# Reshaping a minibinder against RuvA

The starting design is a helical minibinder of 81 residues. Its target is the Holliday junction branch migration complex subunit RuvA from Cloacibacillus, possibly represented here by only part of the protein.

Target sequence: MITFLRGTLAEISKESIIIDVSGFGIEVYPTKALLASAVVGEEMKCLTYMQVSDAGVAMFGFASESERDFFMELLHVKTIGGKLAIMLMRCLDMARIVEAIKAGNVSALSVPGLGAKRAERICFELRSKVEKEFASVGAEFSAAGGVSSFDSFVAEALAGLGFSHGECARAIATAKAQADDGAAWTEESLLKAALGVLQRR

Starting design: SSRRERLVRRMEREVAKVKDKDMKRLLEGALEQLKKPDLSKRELKFHIRVLSMLIRMLAEYPEDRAVAKRMEKILVEAINQ

Computed backbone of the complex, before any changes:
Amino acid sequence: MITFLRGTLAEISKESIIIDVSGFGIEVYPTKALLASAVVGEEMKCLTYMQVSDAGVAMFGFASESERDFFMELLHVKTIGGKLAIMLMRCLDMARIVEAIKAGNVSALSVPGLGAKRAERICFELRSKVEKEFASVGAEFSAAGGVSSFDSFVAEALAGLGFSHGECARAIATAKAQADDGAAWTEESLLKAALGVLQRR
Amino acid sequence: SSRRERLVRRMEREVAKVKDKDMKRLLEGALEQLKKPDLSKRELKFHIRVLSMLIRMLAEYPEDRAVAKRMEKILVEAINQ
Repeated sequence: MITFLRGTLAEISKESIIIDVSGFGIEVYPTKALLASAVVGEEMKCLTYMQVSDAGVAMFGFASESERDFFMELLHVKTIGGKLAIMLMRCLDMARIVEAIKAGNVSALSVPGLGAKRAERICFELRSKVEKEFASVGAEFSAAGGVSSFDSFVAEALAGLGFSHGECARAIATAKAQADDGAAWTEESLLKAALGVLQRR
Repeated sequence: SSRRERLVRRMEREVAKVKDKDMKRLLEGALEQLKKPDLSKRELKFHIRVLSMLIRMLAEYPEDRAVAKRMEKILVEAINQ
């Protein structure tokens, strides 16, 4: 059906973006990777999957075909709908999700709205497919050293907000240490957690 | 630019209304970054992203939710102009 959109980014909301395509405001539920390059007022292109149901139409957006293909595999897992699948991919890098599935690491898939049962089902049902069809995605994550760019973003943000280098480093480390093992970080969630540490002190 | 100056001025008026003292201080700091002269395009985008994240965090405080919504509208309007 509709496989991509090109237009001006009009709005970024909590769970979606609105792309102005020749005067039509189209709501798109994006992955983390798509959001990473999203700037309100600038032109963007994203790959899409349109889901049509009795509840209406939902448009999901991706930075690559590999992301869309992986999203489609998540949809094949029983009890995993489009909103939950895209939320998982908005909270975690695809490479991290792939590695968690390969390892059977259920706790690494801990995101809002995804309970342990569903995370376990994802791991069990997709492990073989991920090992066969998405193997290189995990290798890319490991080859990049596994270091999250979120630490660099958050440290720069905290420095701009007036915190010293030592305060920033300690707050990031403390936030990660206080979280459940395998916690899923985004730039925003890590910034929020680090600010929580800094403000309590 | 006059566009950035208008954005900051409008935001400062809303930040003055923020009830949560910690969030108010963070928002003021973010606006000071936008006041810096000679910001590159990359630096401007970075500071706008940080401001946007702080506005979303502010919306989680019930007493400041209305202020957060107004600040979000101001940001969208300024970018679309």

The binder sits on RuvA mainly through helices 2 and 3. Along helix 3, its F46, V50, M53, L54 and M57 cover a largely nonpolar patch that includes target F153, A157, L161 and L191. Alongside, binder R49, R56 and E60 form salt bridges with target E187, E188 and K192, respectively. From helix 2, D22 meets target Q199, L26 rests on target F163 and L195, and Q33 hydrogen-bonds to the backbone of target G160.

All structures and binding outcomes here are computed, and none has been checked by experiment. Each round makes substitutions in the template, meaning the best design so far. Substitutions always refer to the binder.

## Round 1: G29E and F46I

Does the variant with G29E and F46I bind RuvA more tightly than the starting template?

Prediction: No; binding is much weaker.

In the template, G29 on helix 2 grazes target G160 and L161, while F46 on helix 3 lies against target F153, E156 and A157. The variant cannot be placed reliably, so its contacts are unknown. Glutamate may crowd a close approach, and isoleucine may cover less than the ring, but the effects cannot be separated. Neither substitution is kept.

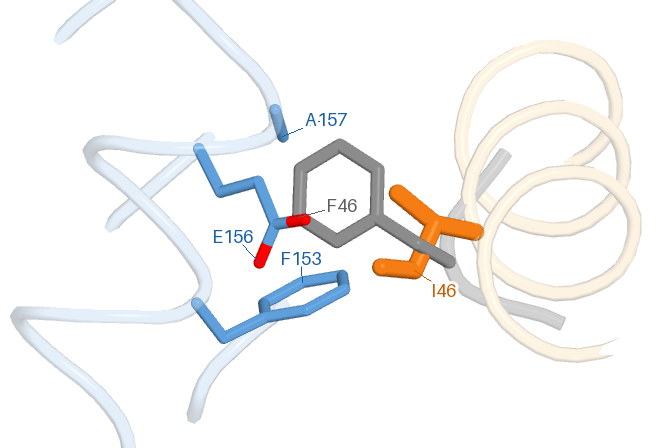
F46I beside target F153, E156 and A157, with the old side chain in gray, the new one in orange and target residues in blue. Only one of the repeated predictions is pictured each time, with dashes for its possible hydrogen bonds; the discussion ignores those that don't recur across predictions.

## Round 2: R42Y and M57F

Do R42Y and M57F leave affinity unchanged?

Prediction: No, affinity increases.

Both positions are on helix 3. R42 only brushes target E156, whereas Y42 rests on target A108 in a shifted pose. F57 keeps methionine's contacts with target L191 and K192 and adds E188 and L195. The rings plausibly bury more surface, although neither can be credited alone. Both substitutions enter the template.

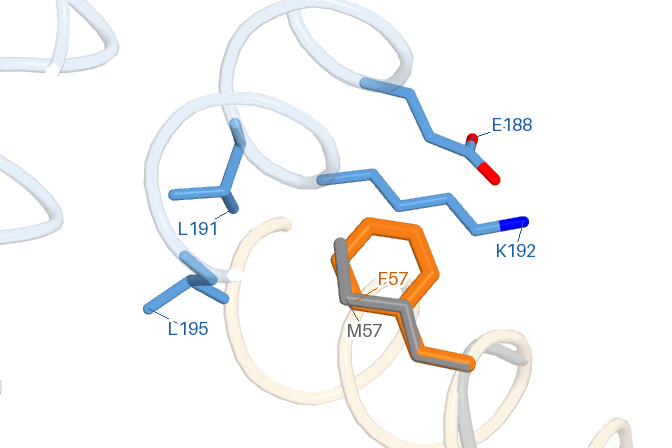
M57F with target E188, L191, K192 and L195, the old binder overlaid on the new pose.

## Round 3: F46L

True or false: F46L strengthens binding to RuvA.

Prediction: False; binding gets weaker.

Leucine at this helix 3 position still reaches target F153 and E156 but loses A157. Binder Y42 gains contact with target R96 and a hydrogen bond to target E156, apparently without making up the difference. Since leucine is also nonpolar, the ring's size and flat shape seem to matter. The template keeps F46.

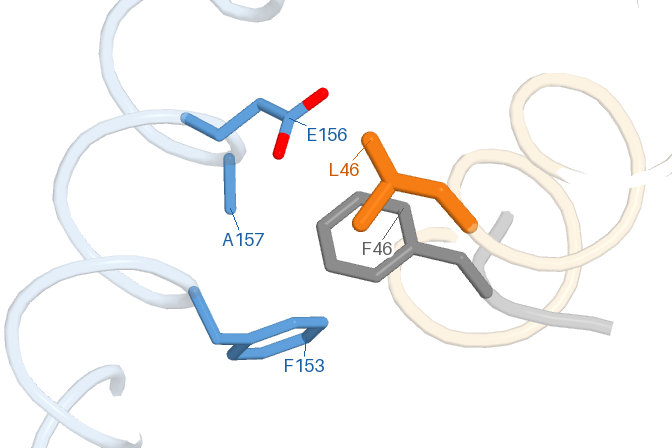
F46L with target F153, E156 and A157.

## Round 4: L26V and V50F

At a best estimate, does combining L26V and V50F strengthen, weaken or preserve binding?

Prediction: Weakens it greatly, by this estimate.

On helix 2, V26 retains target L161 and L195 but falls short of F163. On helix 3, V50 touches target A157, and F50 extends to L161 and L191 as well. However, the pose shifts and binder L54 loses target L161. The bulky ring may displace its neighbors, though the shorter residue at 26 could contribute. The template is unchanged.

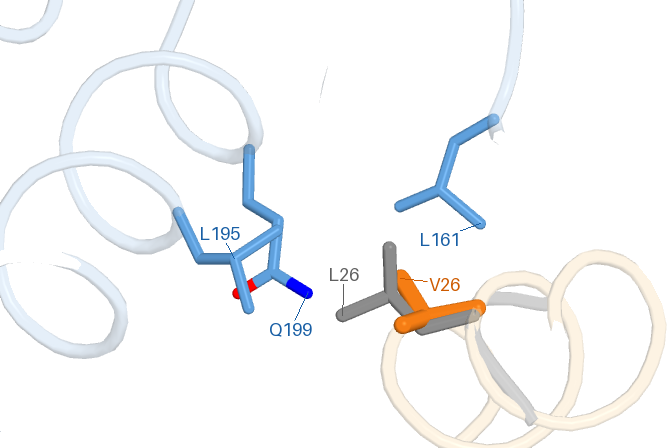
L26V with target L161, L195 and Q199, the old binder overlaid on the new pose.

## Round 5: L54W

How would binding shift if the binder took on L54W?

Prediction: It would likely weaken sharply.

L54 on helix 3 sits against target L161. With tryptophan there, no dependable bound arrangement emerges. A reasonable inference is that the large, rigid indole does not fit a space suited to leucine. L54 stays.

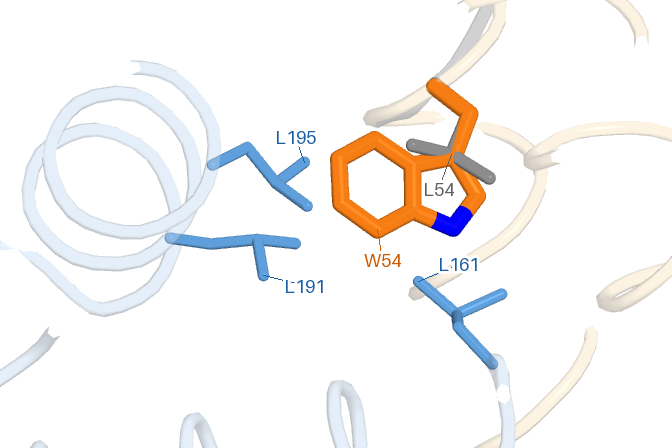
L54W with target L161, L191 and L195, the variant overlaid on the earlier design's pose.

## Round 6: V50M

Does the V50M variant bind more tightly than the template?

Prediction: No; binding is far weaker.

Methionine keeps valine's contact with target A157 and also reaches target L161, while binder L54 loses its hold on that same leucine. This echoes round 4, now with a single substitution. It suggests that a larger residue at 50 intrudes on the packing one turn along helix 3. V50 is retained.

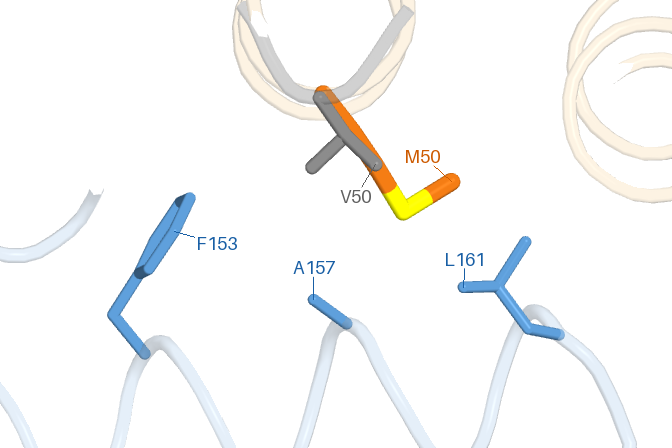
V50M with target F153, A157 and L161.

## Round 7: A30L and F46L

Do A30L and F46L leave affinity intact?

Prediction: No, affinity drops.

L46 again loses target A157, while binder Y42 gains packing and a hydrogen bond with target E156. On helix 2, L30 settles against target L161, which alanine only skims. Yet binder L26 loses L161, and Q33 loses both its packing and its hydrogen bond at target G160. F46L is already unfavorable alone, so the share due to A30L is uncertain. Neither is carried forward.

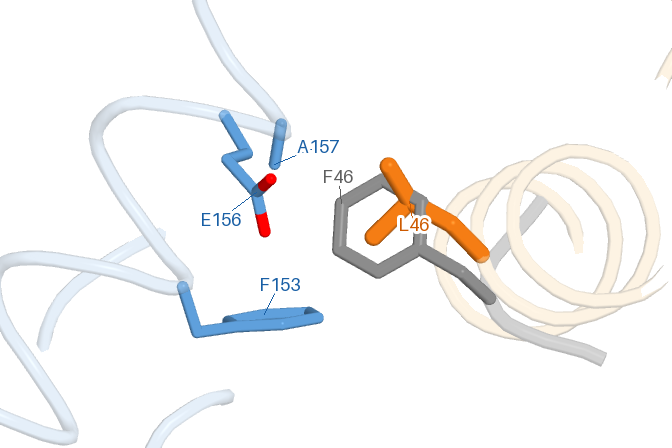
F46L with target F153, E156 and A157.

## Round 8: L26T and Q33H

True or false: L26T with Q33H strengthens binding.

Prediction: False; binding weakens.

On helix 2, H33 preserves glutamine's packing and backbone hydrogen bond at target G160. T26 keeps target L161 and L195 and hydrogen-bonds to Q199, but gives up F163. Elsewhere, binder F57 loses target L195 and V50 gains target F153. Thinner nonpolar coverage may be responsible, though neither substitution is isolated. The template stands.

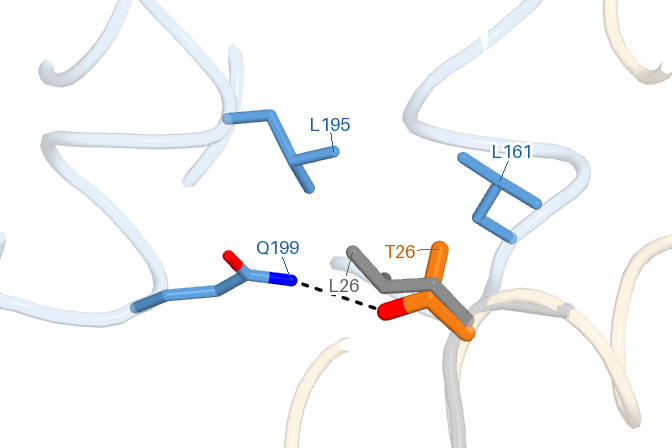
L26T with target L161, L195 and Q199, the old binder overlaid on the new pose.

## Round 9: F46V

Is F46V expected to strengthen, weaken or preserve binding?

Prediction: It weakens binding, by this estimate.

Valine touches only target F153, leaving the ring's other partners, E156 and A157, behind. New contacts from binder V50 to target F153 and from M53 to target E187 do not appear to compensate. As with leucine, a smaller side chain seems to underfill this site. F46 remains.

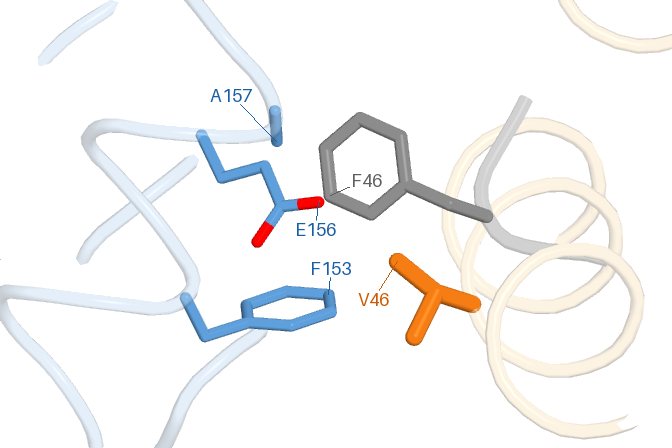
F46V with target F153, E156 and A157.

## Round 10: D22F

How would binding shift with D22F?

Prediction: It would probably strengthen.

D22, early in helix 2, contacts only target Q199. Phenylalanine keeps that contact and spreads across target F163, L195 and L198, while binder Y42 gains target R96. The ring likely buries a nonpolar surface that a short, charged aspartate is poorly suited to cover. D22F joins the template.

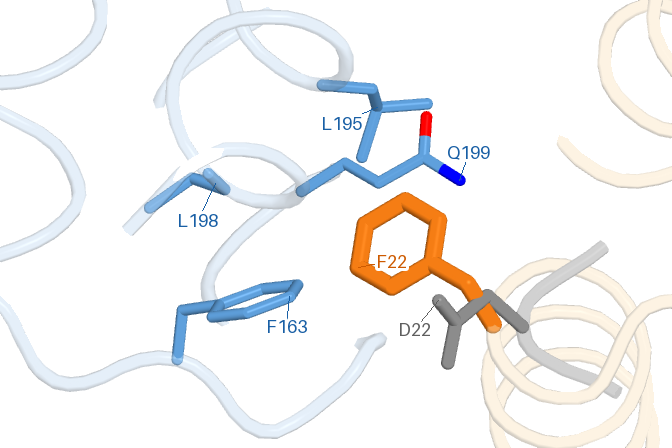
D22F with target F163, L195, L198 and Q199.

## Round 11: A30L and V50K

Does the variant with A30L and V50K bind more tightly than the template?

Prediction: No; binding is much weaker.

L30, like alanine, hardly reaches target L161. K50 keeps target A157 but loses the L161 contact that valine makes in this template. As in round 7, binder L26 leaves L161 and Q33 leaves target G160, hinting that L30 disturbs helix 2. Lysine probably adds the cost of burying a long, charged side chain. New hydrogen bonds from binder D20 and Y61 to target Q199 do not rescue the pair, which is dropped.

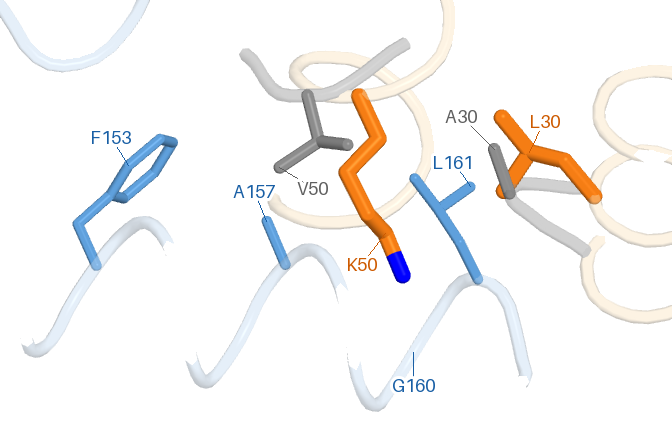
V50K and A30L with target F153, A157, G160 and L161.

## Round 12: L26N and G29A

Do L26N and G29A leave affinity intact?

Prediction: Yes, affinity is about the same.

N26 holds on to target L161 but loses F163 and L195. Nearby on helix 2, A29 makes firmer contact with L161 than glycine does, and binder R25 now hydrogen-bonds to the L161 backbone and leans on F163. These gains may offset the loss of leucine. The template does not change.

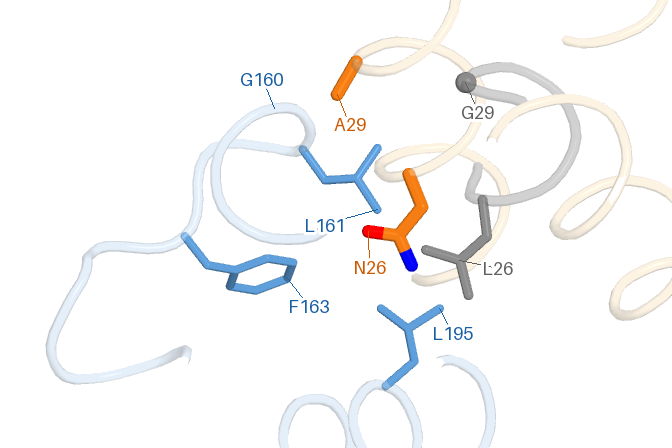
L26N and G29A with target G160, L161, F163 and L195.

## Round 13: F22M and M53E

True or false: F22M with M53E strengthens binding.

Prediction: False; binding gets far weaker.

In the template, F22 covers target F163, L195, L198 and Q199, and M53 on helix 3 nestles among target F153, E188 and L191. The variant has no trustworthy placement. Glutamate would bring negative charge into a mostly nonpolar site beside target E188, a plausible penalty, but losing the ring at 22 may also matter. Both are discarded.

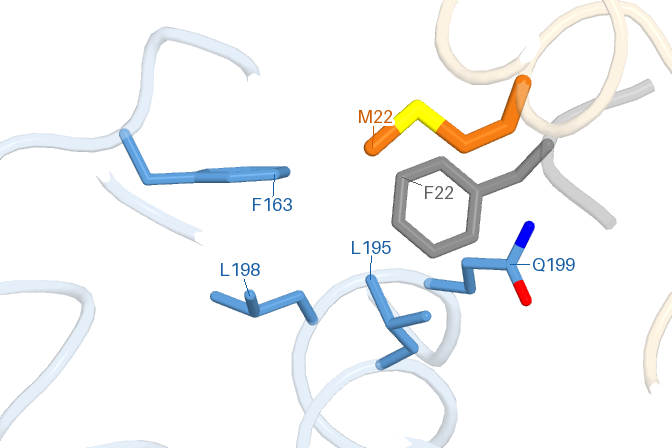
F22M with target F163, L195, L198 and Q199.

## Round 14: F22Y and Y61I

At a best estimate, does F22Y with Y61I strengthen, weaken or preserve binding?

Prediction: Roughly preserves it, by this estimate.

Y22 loses target F163 and L198 but still lies on L195 and Q199 and hydrogen-bonds to their backbones, perhaps an even trade. Binder Y42 also loses target R96. In a binder loop, Y61 only grazes Q199 and I61 makes no lasting contact, so little seems at stake there. The template keeps F22 and Y61.

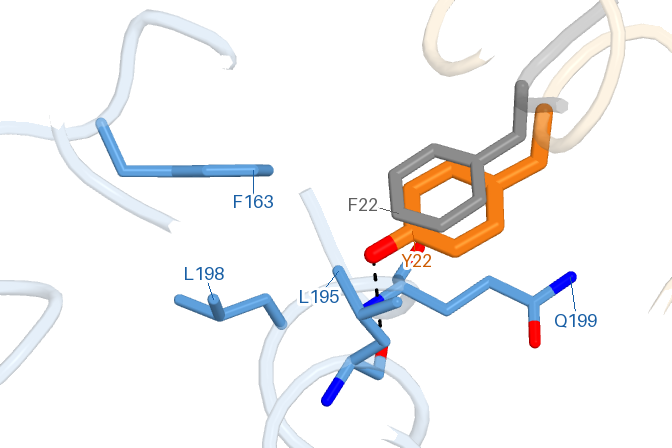
F22Y with target F163, L195, L198 and Q199.

## Round 15: K21P

How would binding shift if the binder took on K21P?

Prediction: It would probably not shift.

Neither lysine nor proline at 21 engages the target consistently. Proline often disrupts helices, but this position is near the start of helix 2, where its missing backbone hydrogen-bond donor is likely easier to tolerate. K21P is not adopted.

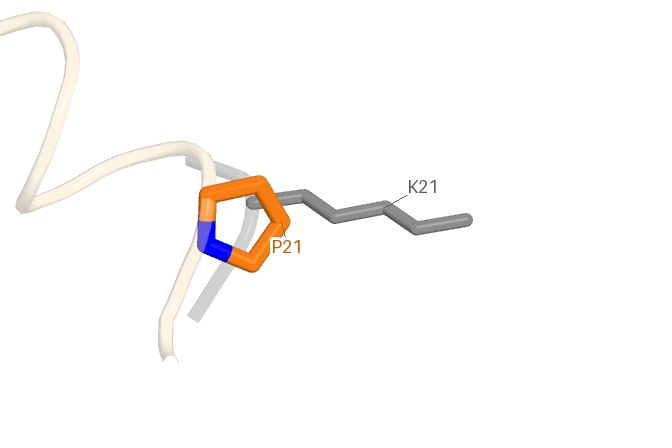
K21P, with no target residue near enough to be drawn.

## Round 16: V50F and M53N

Does the variant with V50F and M53N bind more tightly than the template?

Prediction: No; binding is far weaker.

V50 normally meets target A157 and L161, and M53 meets target F153, E188 and L191. The variant's pose is too uncertain to supply new contacts. Crowding at 50 and lost nonpolar packing at 53 could each damage the middle of the interface. Neither substitution is kept.

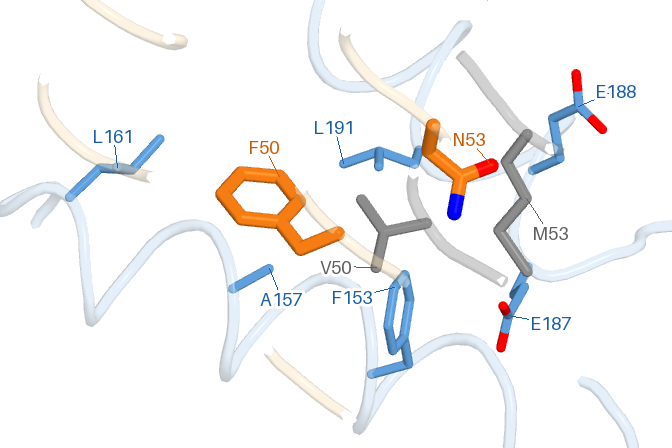
M53N and V50F with target F153, A157, L161, E187, E188 and L191.

## Round 17: M53A and R56H

Do M53A and R56H leave affinity intact?

Prediction: No, affinity falls.

A53 retains target E188 but cannot reach F153 or L191. One turn along helix 3, H56 replaces arginine's salt bridge to E188 with a hydrogen bond and packing. Either the vacated nonpolar space or the lost charge pair could explain the result. The template retains M53 and R56.

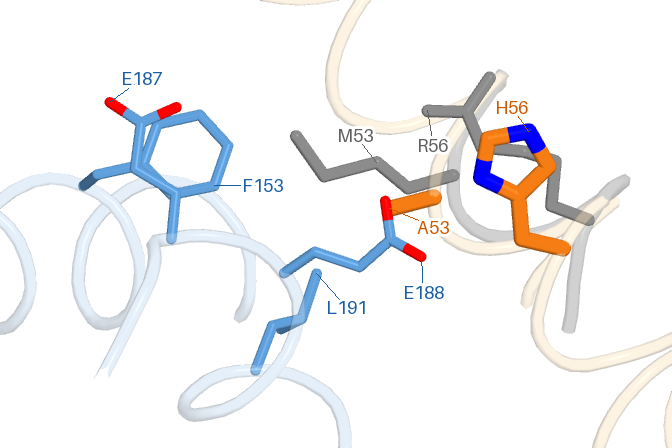
M53A and R56H with target F153, E187, E188 and L191.

## Round 18: E72N

True or false: E72N strengthens binding.

Prediction: False; binding is essentially unchanged.

In the starting design, E72 on helix 4 lies near the like charge of target E11. In the current template it has no persistent target contact, and neither does asparagine, so there is probably no repulsion left to relieve. E72 stays.

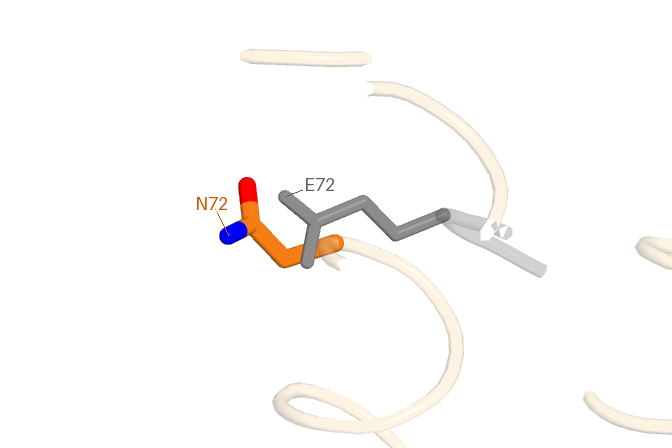
E72N, with no target residue near enough to be drawn.

## The design with D22F, R42Y and M57F

The best design overall carries these three substitutions. Its interface is modelled with confidence, and it is predicted to bind far better than the start.

Final design: SSRRERLVRRMEREVAKVKDKFMKRLLEGALEQLKKPDLSKYELKFHIRVLSMLIRFLAEYPEDRAVAKRMEKILVEAINQ

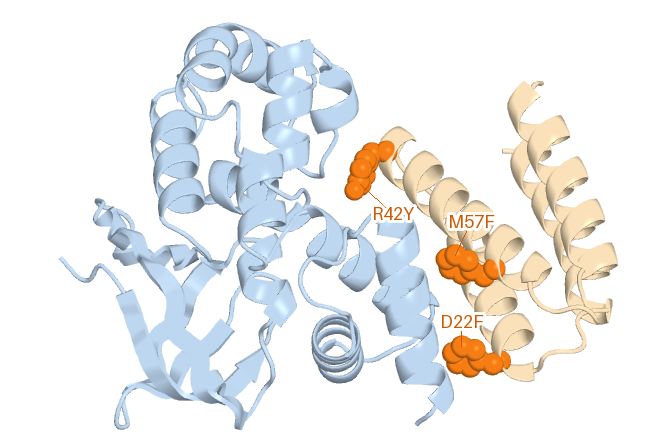
The whole final complex, with the target pale blue, the binder pale orange and the side chains changed by D22F, R42Y and M57F as orange spheres.

## What RuvA wants from a binder

The predictions favor a closely fitted nonpolar center flanked by aromatic rings. In the center, binder V50, M53 and L54 cover target F153, A157, L161 and L191. Position 50 appears to need a compact residue and 54 a moderate one. A long nonpolar residue seems best at 53, although its replacements all come paired with other substitutions.

Around that center, phenylalanine is favored at binder 46 over leucine or valine, and an aromatic ring at 22 suits the surface near target L195. Binder Y42 and F57 are favored as a pair. The best model also keeps the hydrogen bond from Q33 to target G160 and the salt bridges from R49, R56 and E60 to target E187, E188 and K192. Binder L26 adds nonpolar coverage but can give way to asparagine alongside G29A.

The predictions argue against extra bulk at binder 50 or 54 and against shrinking 46. More tentatively, they also disfavor leucine at 30 and charged or polar side chains in the nonpolar center.